A helical minibinder against a STAS domain

The surface covered by the binder is made of the target's amino terminus, neighboring loops and short stretches of helix, and it mixes nonpolar patches with charged side chains. The target is a STAS domain-containing protein from Streptomycetaceae, and the binder is a 75-residue miniprotein that meets it with helices 1 and 3. Every structure and binding effect described here is predicted by computation, and none is measured.

Target sequence: MSMQWDFERHGEAGVLRLSGFLGERSAQRFQGAFDWALARCTGPVVIDMSALAGCSRDGEAAIAHAAGRLPAGRGPLLLCGPTAEVADLLHTCEALHLVRVVPDLATALAAGDGPA

Starting binder sequence: NDEDMTVYELFELFLDLRRRFKRGGYKDVSLDDLIRLRKEVKRAKKKADEDDLDAIEHMYYNLSKMIKEIKKLLQ

Modelled complex:
């Protein structure tokens, strides 16, 4: 159950879709995927977690670290579709102000579609 | 082999038990079911690829927590 990812552009936004499990051993792969996404779009970055089976505290820390690296004017980091368990984990994160959790991708794209 | 549960199958069972536990605690989840699943998770760890270890360790930790909590409530 390794963390897998794919990337797709939606207008100016970049969508990084995650599957599998995000934990300590996949944190560096996640950061690489995030860097890939950040370089391939000019608008907001969305992490689609709807296919992500689970996330540990180390996985949450990896997301928080990525959110802290988002350039000014590109944030907050949008997270969509987490399970209730993962959403609860994210709400206890010290970096909560750097992320925005929304229920689905459509909501994330609407939220991230900032002033053009 | 063919009779062993995959990590994905174990994780589906784990998520189901955890959701039931959060909803109703020991009323919705038996201690024996948790112990049996943890045993299967431990067995899967012996054969695990590095790619599965995060998920396996996560399941083992959380099953152990739920088992400990139920044992405490049954005292």
């Amino acid at each position: 159950m390794s963390m897998q990812w794919d990337f797709e552009r939606h207008g100016e936004a970049g969508v990084l879709r995650l599957s599998g499990f995000l934990g300590e051993r996949s944190a560096q792969r996640f950061q690489g995927a995030f860097d890939w996404a950040l370089a391939r779009c000019t608008g907001p970055v969305v992490i689609d977690m709807s296919a992500l089976a689970g996330c540990s505290r180390d996985g949450e820390a990896a997301i928080a670290h990525a959110a802290g690296r988002l350039p000014a004017g590109r944030g907050p980091l949008l997270l969509c579709g987490p399970t209730a368990e993962v959403a609860d984990l994210l709400h206890t994160c010290e970096a909560l102000h750097l992320v925005r959790v929304v229920p689905d991708l459509a909501t994330a794209l609407a939220a991230g579609d900032g002033p053009a | 082999n063919d009779e062993d549960m995959t990590v994905y199958e174990l994780f589906e069972l784990f998520l189901d038990l955890r959701r039931r536990f959060k909803r109703g605690g020991y009323k919705d989840v038996s201690l024996d079911d948790l112990i049996r699943l943890r045993k299967e998770v431990k067995r899967a760890k012996k054969k695990a690829d590095e790619d599965d270890l995060d998920a396996i360790e996560h399941m083992y930790y959380n099953l152990s927590k739920m088992i400990k909590e139920i044992k405490k409530l049954l005292q």

Each step applies one or more substitutions to the baseline, the best design up to that point. Substitutions always belong to the binder.

The first step is K22R+E50Q+D54N. Binder K22 grazes target E85 and D88, and E50 grazes target R25. D54 lies against target F21, G23, E24 and R25, hydrogen bonds to the backbone of E24 and R25, and forms a salt bridge with R25. With these substitutions, the predicted association seems to deteriorate sharply. No reliable placement of the binder emerges. Neutralizing the closely engaged D54 is a plausible cause, though the other changes may contribute.

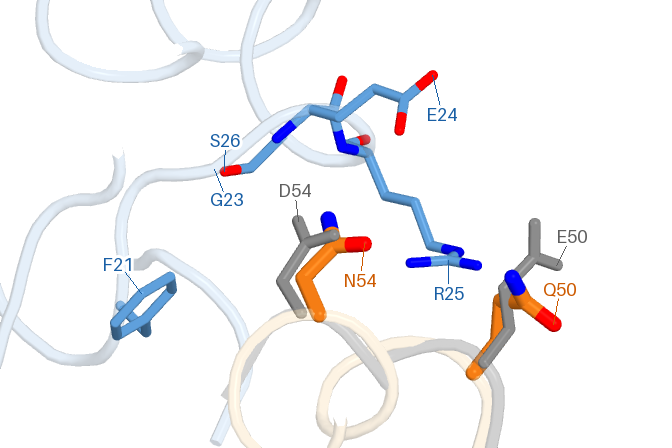
D54N and E50Q on the earlier pose near target F21 and G23 to S26, with old side chains gray, new ones orange and target residues blue. The close-ups each come from a single predicted structure, whose polar contacts are dashed; only those that persist from model to model count as bonds in the text.

In R18N+D54P+E57V, D54 is replaced along with R18, which forms a salt bridge with target E85, and E57, which forms one with target R25. Were the binder to take on this set, the predicted result would be a large loss of binding. The complex cannot be modelled with confidence. Charge pairing is removed on both helices, and proline may also distort helix 3.

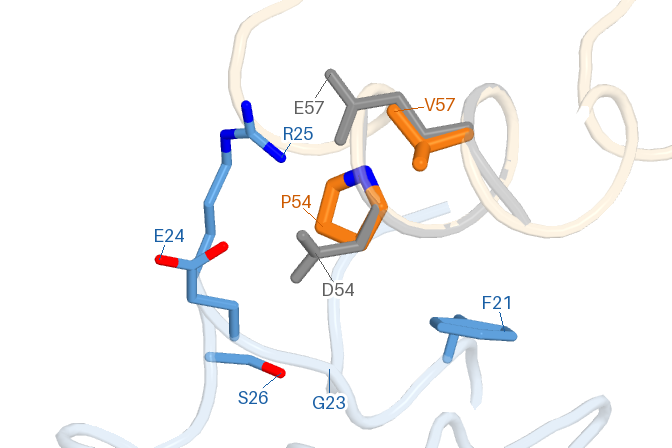
D54P and E57V on the earlier pose, near target F21 and G23 to S26.

Next comes F11E+E50L+A55R. Binder F11 rests on target M1, F21, A53 and G54, A55 on M1 and F21, and E50 only brushes R25. Introducing these substitutions greatly lowers the predicted affinity. No dependable pose is found, perhaps because charged side chains, one much larger than the alanine it replaces, suit the nonpolar patch at M1 and F21 poorly.

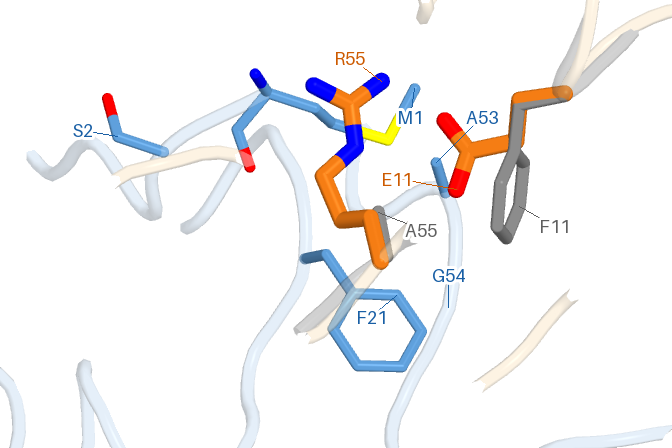
F11E and A55R on the earlier pose, near target M1, S2, F21, A53 and G54.

Y8P replaces a tyrosine of helix 1 that lies against target M1. The computed change in binding is negligible, and the baseline stands. Proline hardly reaches M1, but neighboring binder V7 now does, which suggests that the aromatic ring is dispensable.

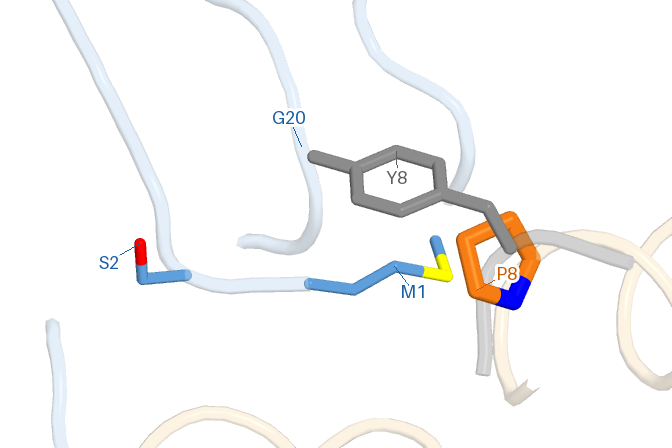
Y8P near target M1, S2 and G20.

Y8Q+R18I+D52E alters the same tyrosine, the arginine paired with target E85, and D52, which hydrogen bonds to the backbone of target M1. With this combination, the modelled association seems to improve, and the variant becomes the baseline. Q8 retains contact with M1, while E52 keeps the hydrogen bond and also leans on M1. I18 makes only glancing contact with E85, but binder L15 now rests against it. The added packing may outweigh the lost salt bridge, although no single substitution can be credited.

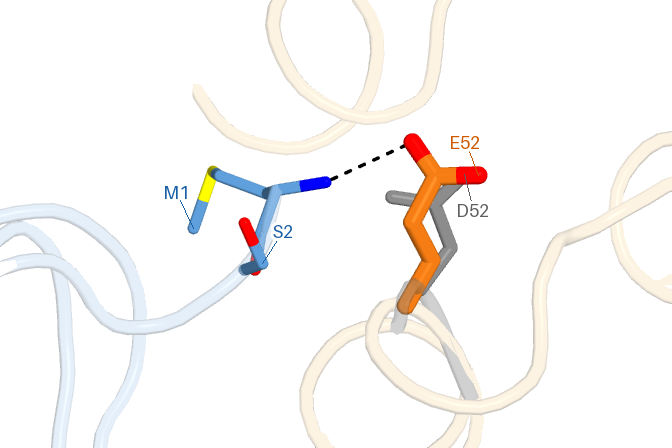
D52E beside target M1 and S2.

E57Q changes a glutamate that forms a salt bridge with target R25. Were the binder to adopt it, a loss of binding would be expected, so the baseline stays. Glutamine scarcely meets R25, and binder D54 now sits near the like charge of target E24. Since glutamine has nearly the shape of glutamate, the missing charge is the likely reason.

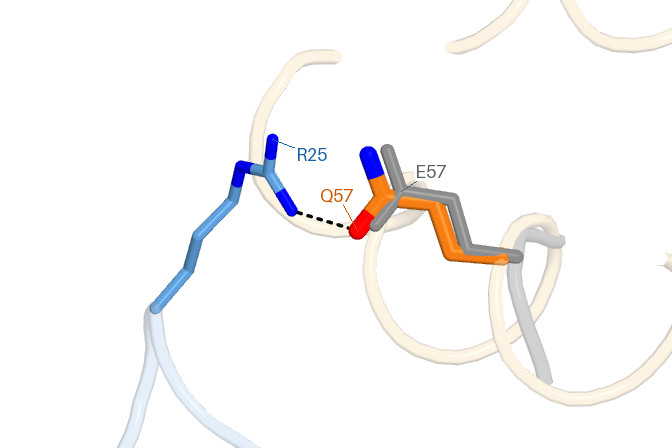
E57Q beside target R25.

The next step is L15E+K22Y+E50D. In the baseline, L15 lies on target E85, K22 forms a salt bridge with target D88, and E50 skims R25. Introducing the set lowers the predicted affinity steeply. The binder has no trustworthy placement. A new carboxylate beside E85 and the removal of the lysine paired with D88 could both work against it on this acidic stretch.

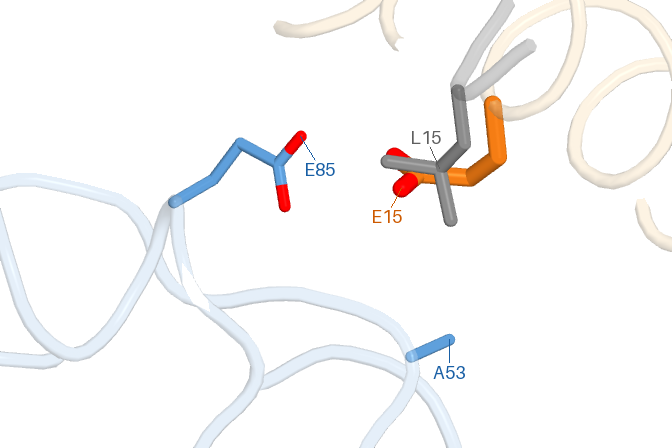
L15E with target A53 and E85.

D54N is now made alone, at the aspartate that engages target F21, G23, E24 and R25. The predicted change in binding is a large decrease. The binder takes a different pose, in which N54 just grazes target G68. Asparagine is almost the same size, so charge appears to be decisive. A carboxylate can pair with R25 and accept hydrogen bonds from the backbone where a target helix begins, a site that generally welcomes negative charge. This substitution could by itself account for the first step's outcome.

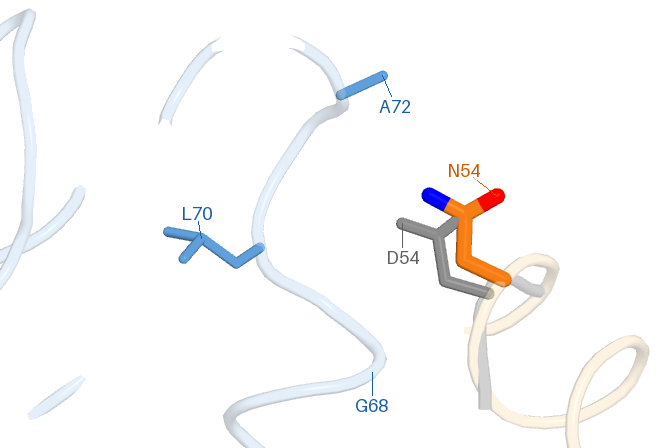
D54N, with the old binder laid onto the new pose, near target G68, L70 and A72.

V7D+Q8N+E57R involves V7 and Q8, both resting on target M1, and E57, the partner of target R25. With these substitutions, the computed association seems to deteriorate severely. No credible pose results. Arginine at 57 would face a like charge, and aspartate at 7 is a poor companion for methionine, but their effects cannot be separated.

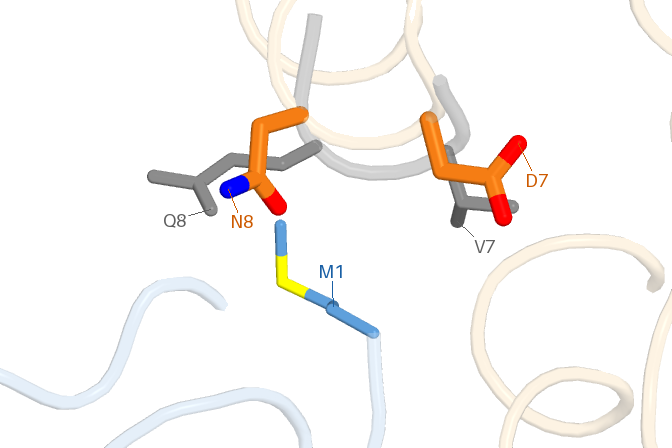
Q8N and V7D near target M1.

E57W replaces that same partner of target R25 with a large aromatic residue. Were the binder to carry it, the predicted result would be weaker binding, and the baseline is kept. Tryptophan finds no lasting contact. Binder E50 takes up a salt bridge with R25, while D54 comes near target E24. As with glutamine, the position seems to miss its negative charge, and E50 does not make up the difference.

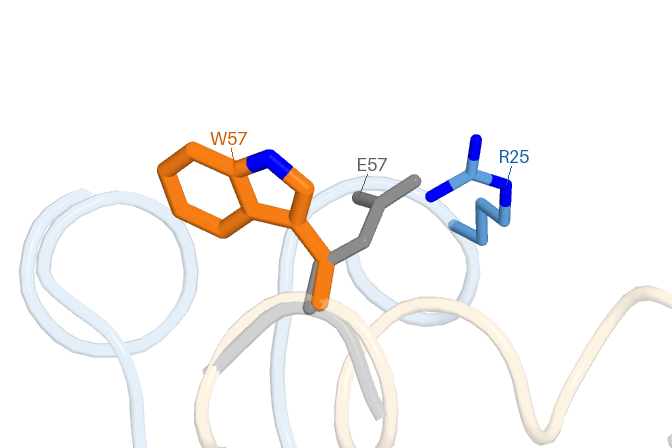
E57W near target R25.

Q8R+F11V+L15K+D54P spans both contact helices. Q8 touches target M1, F11 covers M1, F21, A53 and G54, L15 meets E85, and D54 holds the segment around R25. Introducing these substitutions markedly lowers the predicted affinity. The pose changes, with R8 forming salt bridges to target E24 and D58 and the other new residues making no steady contact. Losing D54 may be explanation enough, so little can be concluded about the rest.

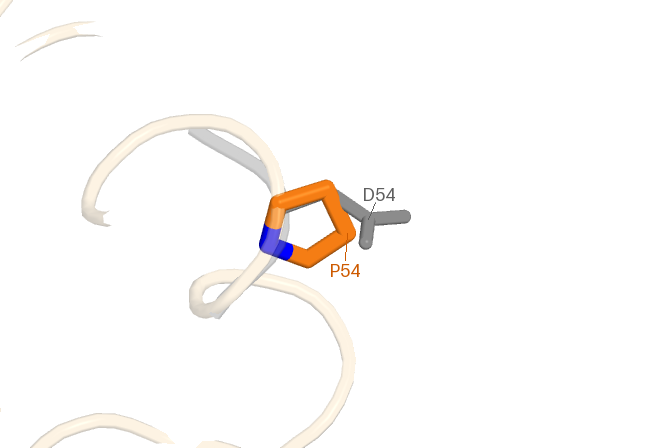
D54P, with the old binder laid onto the new pose and no target residue close enough to draw.

I18W enlarges a side chain of helix 1 that only just reaches target E85. The predicted change in binding is an increase, and this design becomes the baseline. Tryptophan lies across target A84, E85 and D88, and binder H58 gains a hydrogen bond to E85. In exchange, binder R19 loses its salt bridge with E85, E52 loses its hydrogen bond to M1, and D54 sits near E24. The broad ring probably helps by covering helical surface that isoleucine cannot reach, since even acidic side chains offer methylene groups for packing.

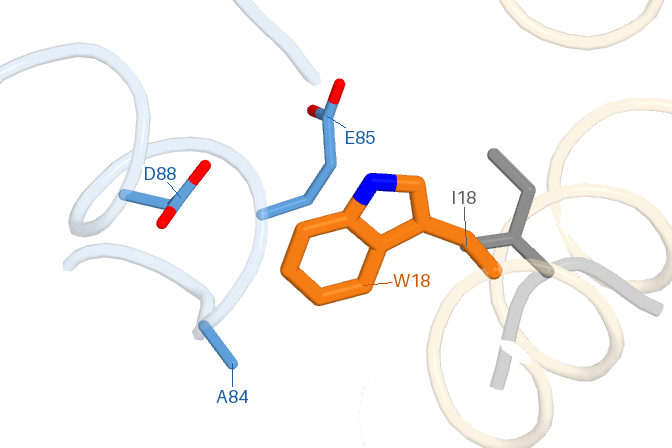
I18W against target A84, E85 and D88.

D54N returns on this baseline, where D54 keeps its backbone hydrogen bonds and salt bridge with target R25 but also lies close to the negative E24. With the substitution, the predicted association seems to deteriorate drastically. No convincing pose remains. Any relief from repulsion by E24 is apparently small beside what the carboxylate provides.

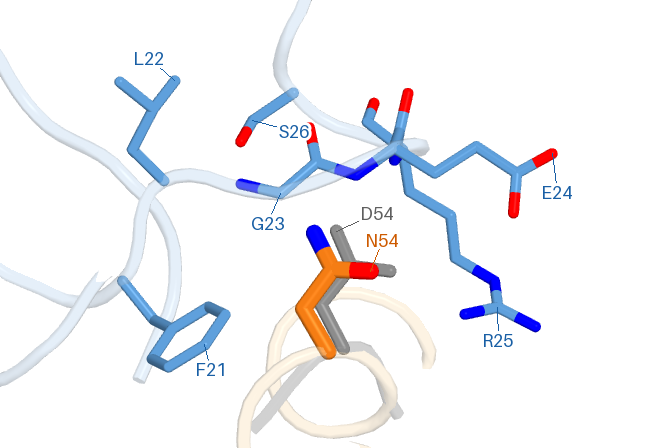
D54N on the earlier pose, near target F21 to S26.

N1S changes the binder's first residue, which has no persistent contact with the target. Were the binder to take it on, predicted binding would be essentially unchanged, and the baseline remains. Serine likewise stays clear, as might be expected of a loose chain end.

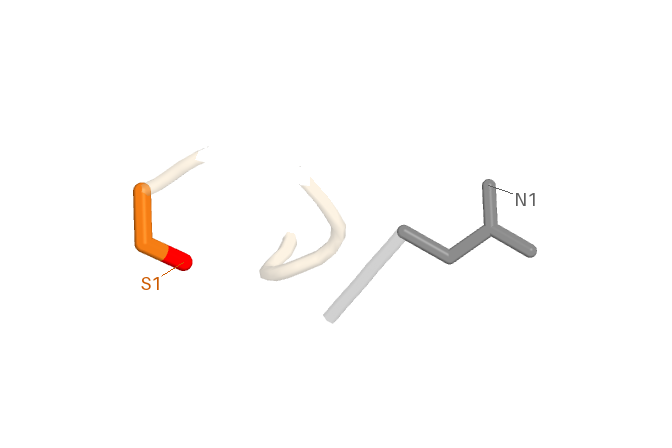
N1S, with the old binder laid onto the new pose and no target residue close enough to draw.

In F14Y+R36S+E52D+M59I, F14 brushes target E85 and E52 brushes target M1, while R36 and M59 have no regular target contact. Introducing this set raises the predicted affinity, and it is carried forward. Y14 rests on E85 and hydrogen bonds to it, and the restored D52 hydrogen bonds to the backbone of M1. S36 and I59 stay off the target, while V7 loses contact with M1 and F11 with target G54. The tyrosine hydroxyl and the shorter acid are plausible sources of the gain, but neither is tested alone.

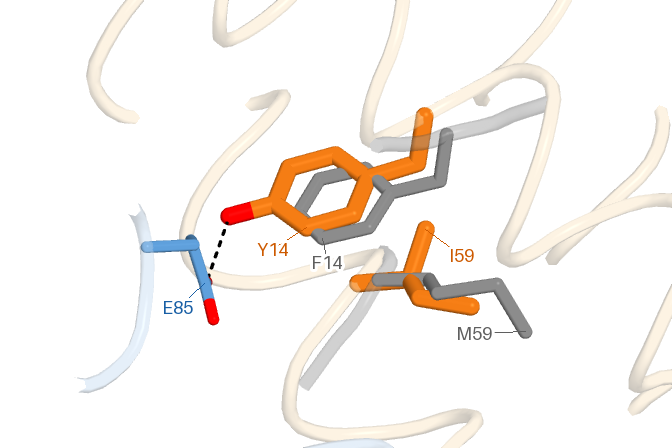
F14Y and M59I, with target E85.

E12P+D49P+I70W alters residues in helix 1, a loop and helix 3, none in steady contact with the target. The computed change in binding is close to none, so the baseline holds. The new residues also stay off the target. V7 replaces Q8 against target M1, and E57 is no longer close to target E24, shifts that seem to matter little.

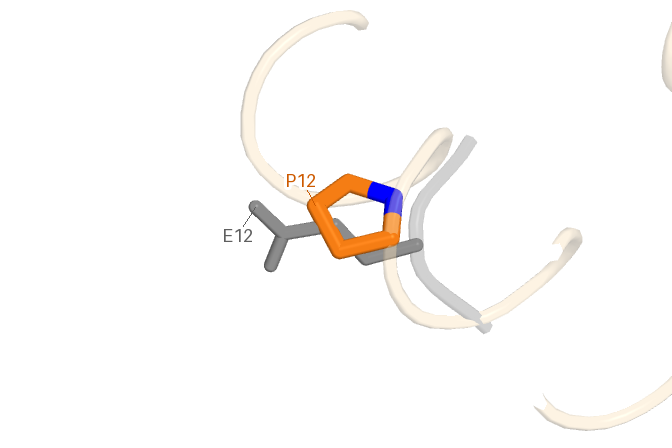
E12P, with no target residue close enough to draw.

M5L+T6N+E9Q changes residues near the binder's amino terminus that do not hold on to the target. With these substitutions, the predicted association seems to hold, and the baseline is retained. None of them gains a contact, which probably explains the result, although V7 again meets target M1 and E57 moves off target E24.

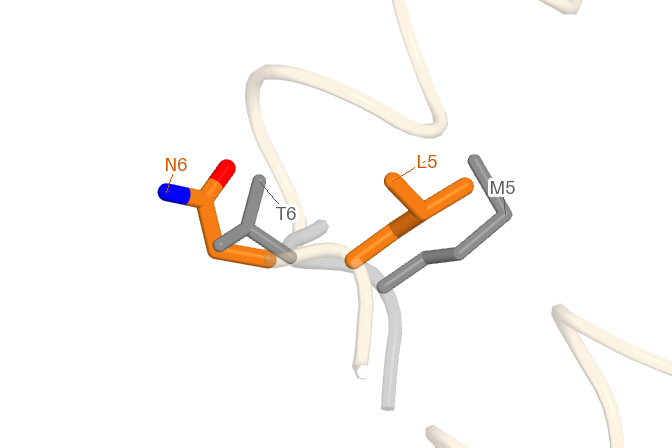
M5L and T6N, with no target residue close enough to draw.

F11M+D28G+Y61E combines a change at F11, which lies on target M1, F21 and A53, with changes at positions lacking stable target contact. Were the binder to accept it, predicted binding would be much the same, so the baseline stays. M11 keeps M1 and F21 but gives up A53, and G28 and E61 remain off the target. Once more V7 reaches M1 and E57 draws away from E24. A flexible nonpolar side chain appears able to stand in for the ring.

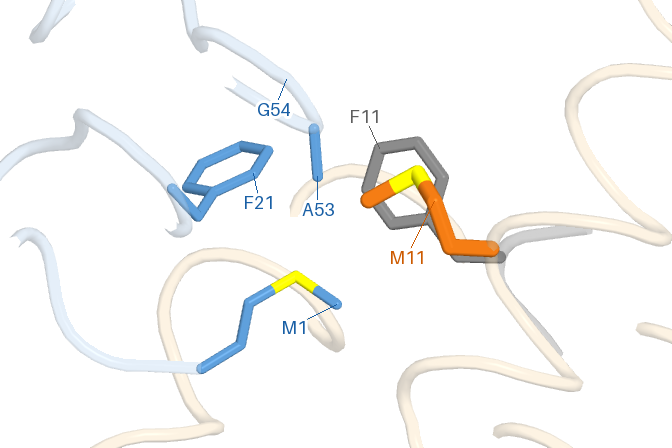
F11M near target M1, F21, A53 and G54.

The best design overall is the one produced by F14Y+R36S+E52D+M59I. It differs from the start by Y8Q+F14Y+R18W+R36S+M59I, has a confidently modelled interface, and is predicted to bind far better.

Final binder sequence: NDEDMTVQELFELYLDLWRRFKRGGYKDVSLDDLISLRKEVKRAKKKADEDDLDAIEHIYYNLSKMIKEIKKLLQ

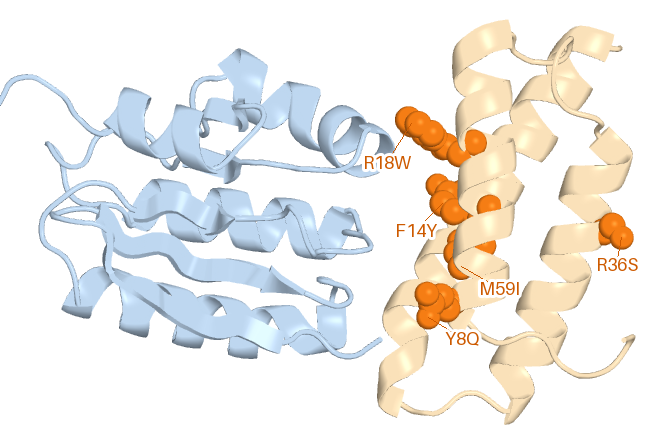
The whole final complex, with the target pale blue, the binder pale orange and side chains that differ from the start as orange spheres.

On helix 3, the predictions favor negative charge facing target R25. Binder D54 is the clearest requirement, since it also engages the backbone of E24 and R25 and even asparagine cannot replace it. Glutamate at 57 supports it. The patch at target M1 and F21 appears to suit phenylalanine or methionine at binder position 11 and a small alanine at 55, with H58 against F21 and D52 bonded to the M1 backbone. Position 8 is more permissive.

Against the target helix bearing A84, E85 and D88, the predictions favor the broad ring of tryptophan at 18. The best design surrounds it with Y14 and H58 hydrogen bonding to E85, L15 packing on E85, and K22 paired with D88. The changes most clearly to avoid are those that remove the negative charge at 54 or 57. On weaker evidence from combined substitutions, the predictions also disfavor charged residues at 11 and 55 and an acid at 15, facing E85.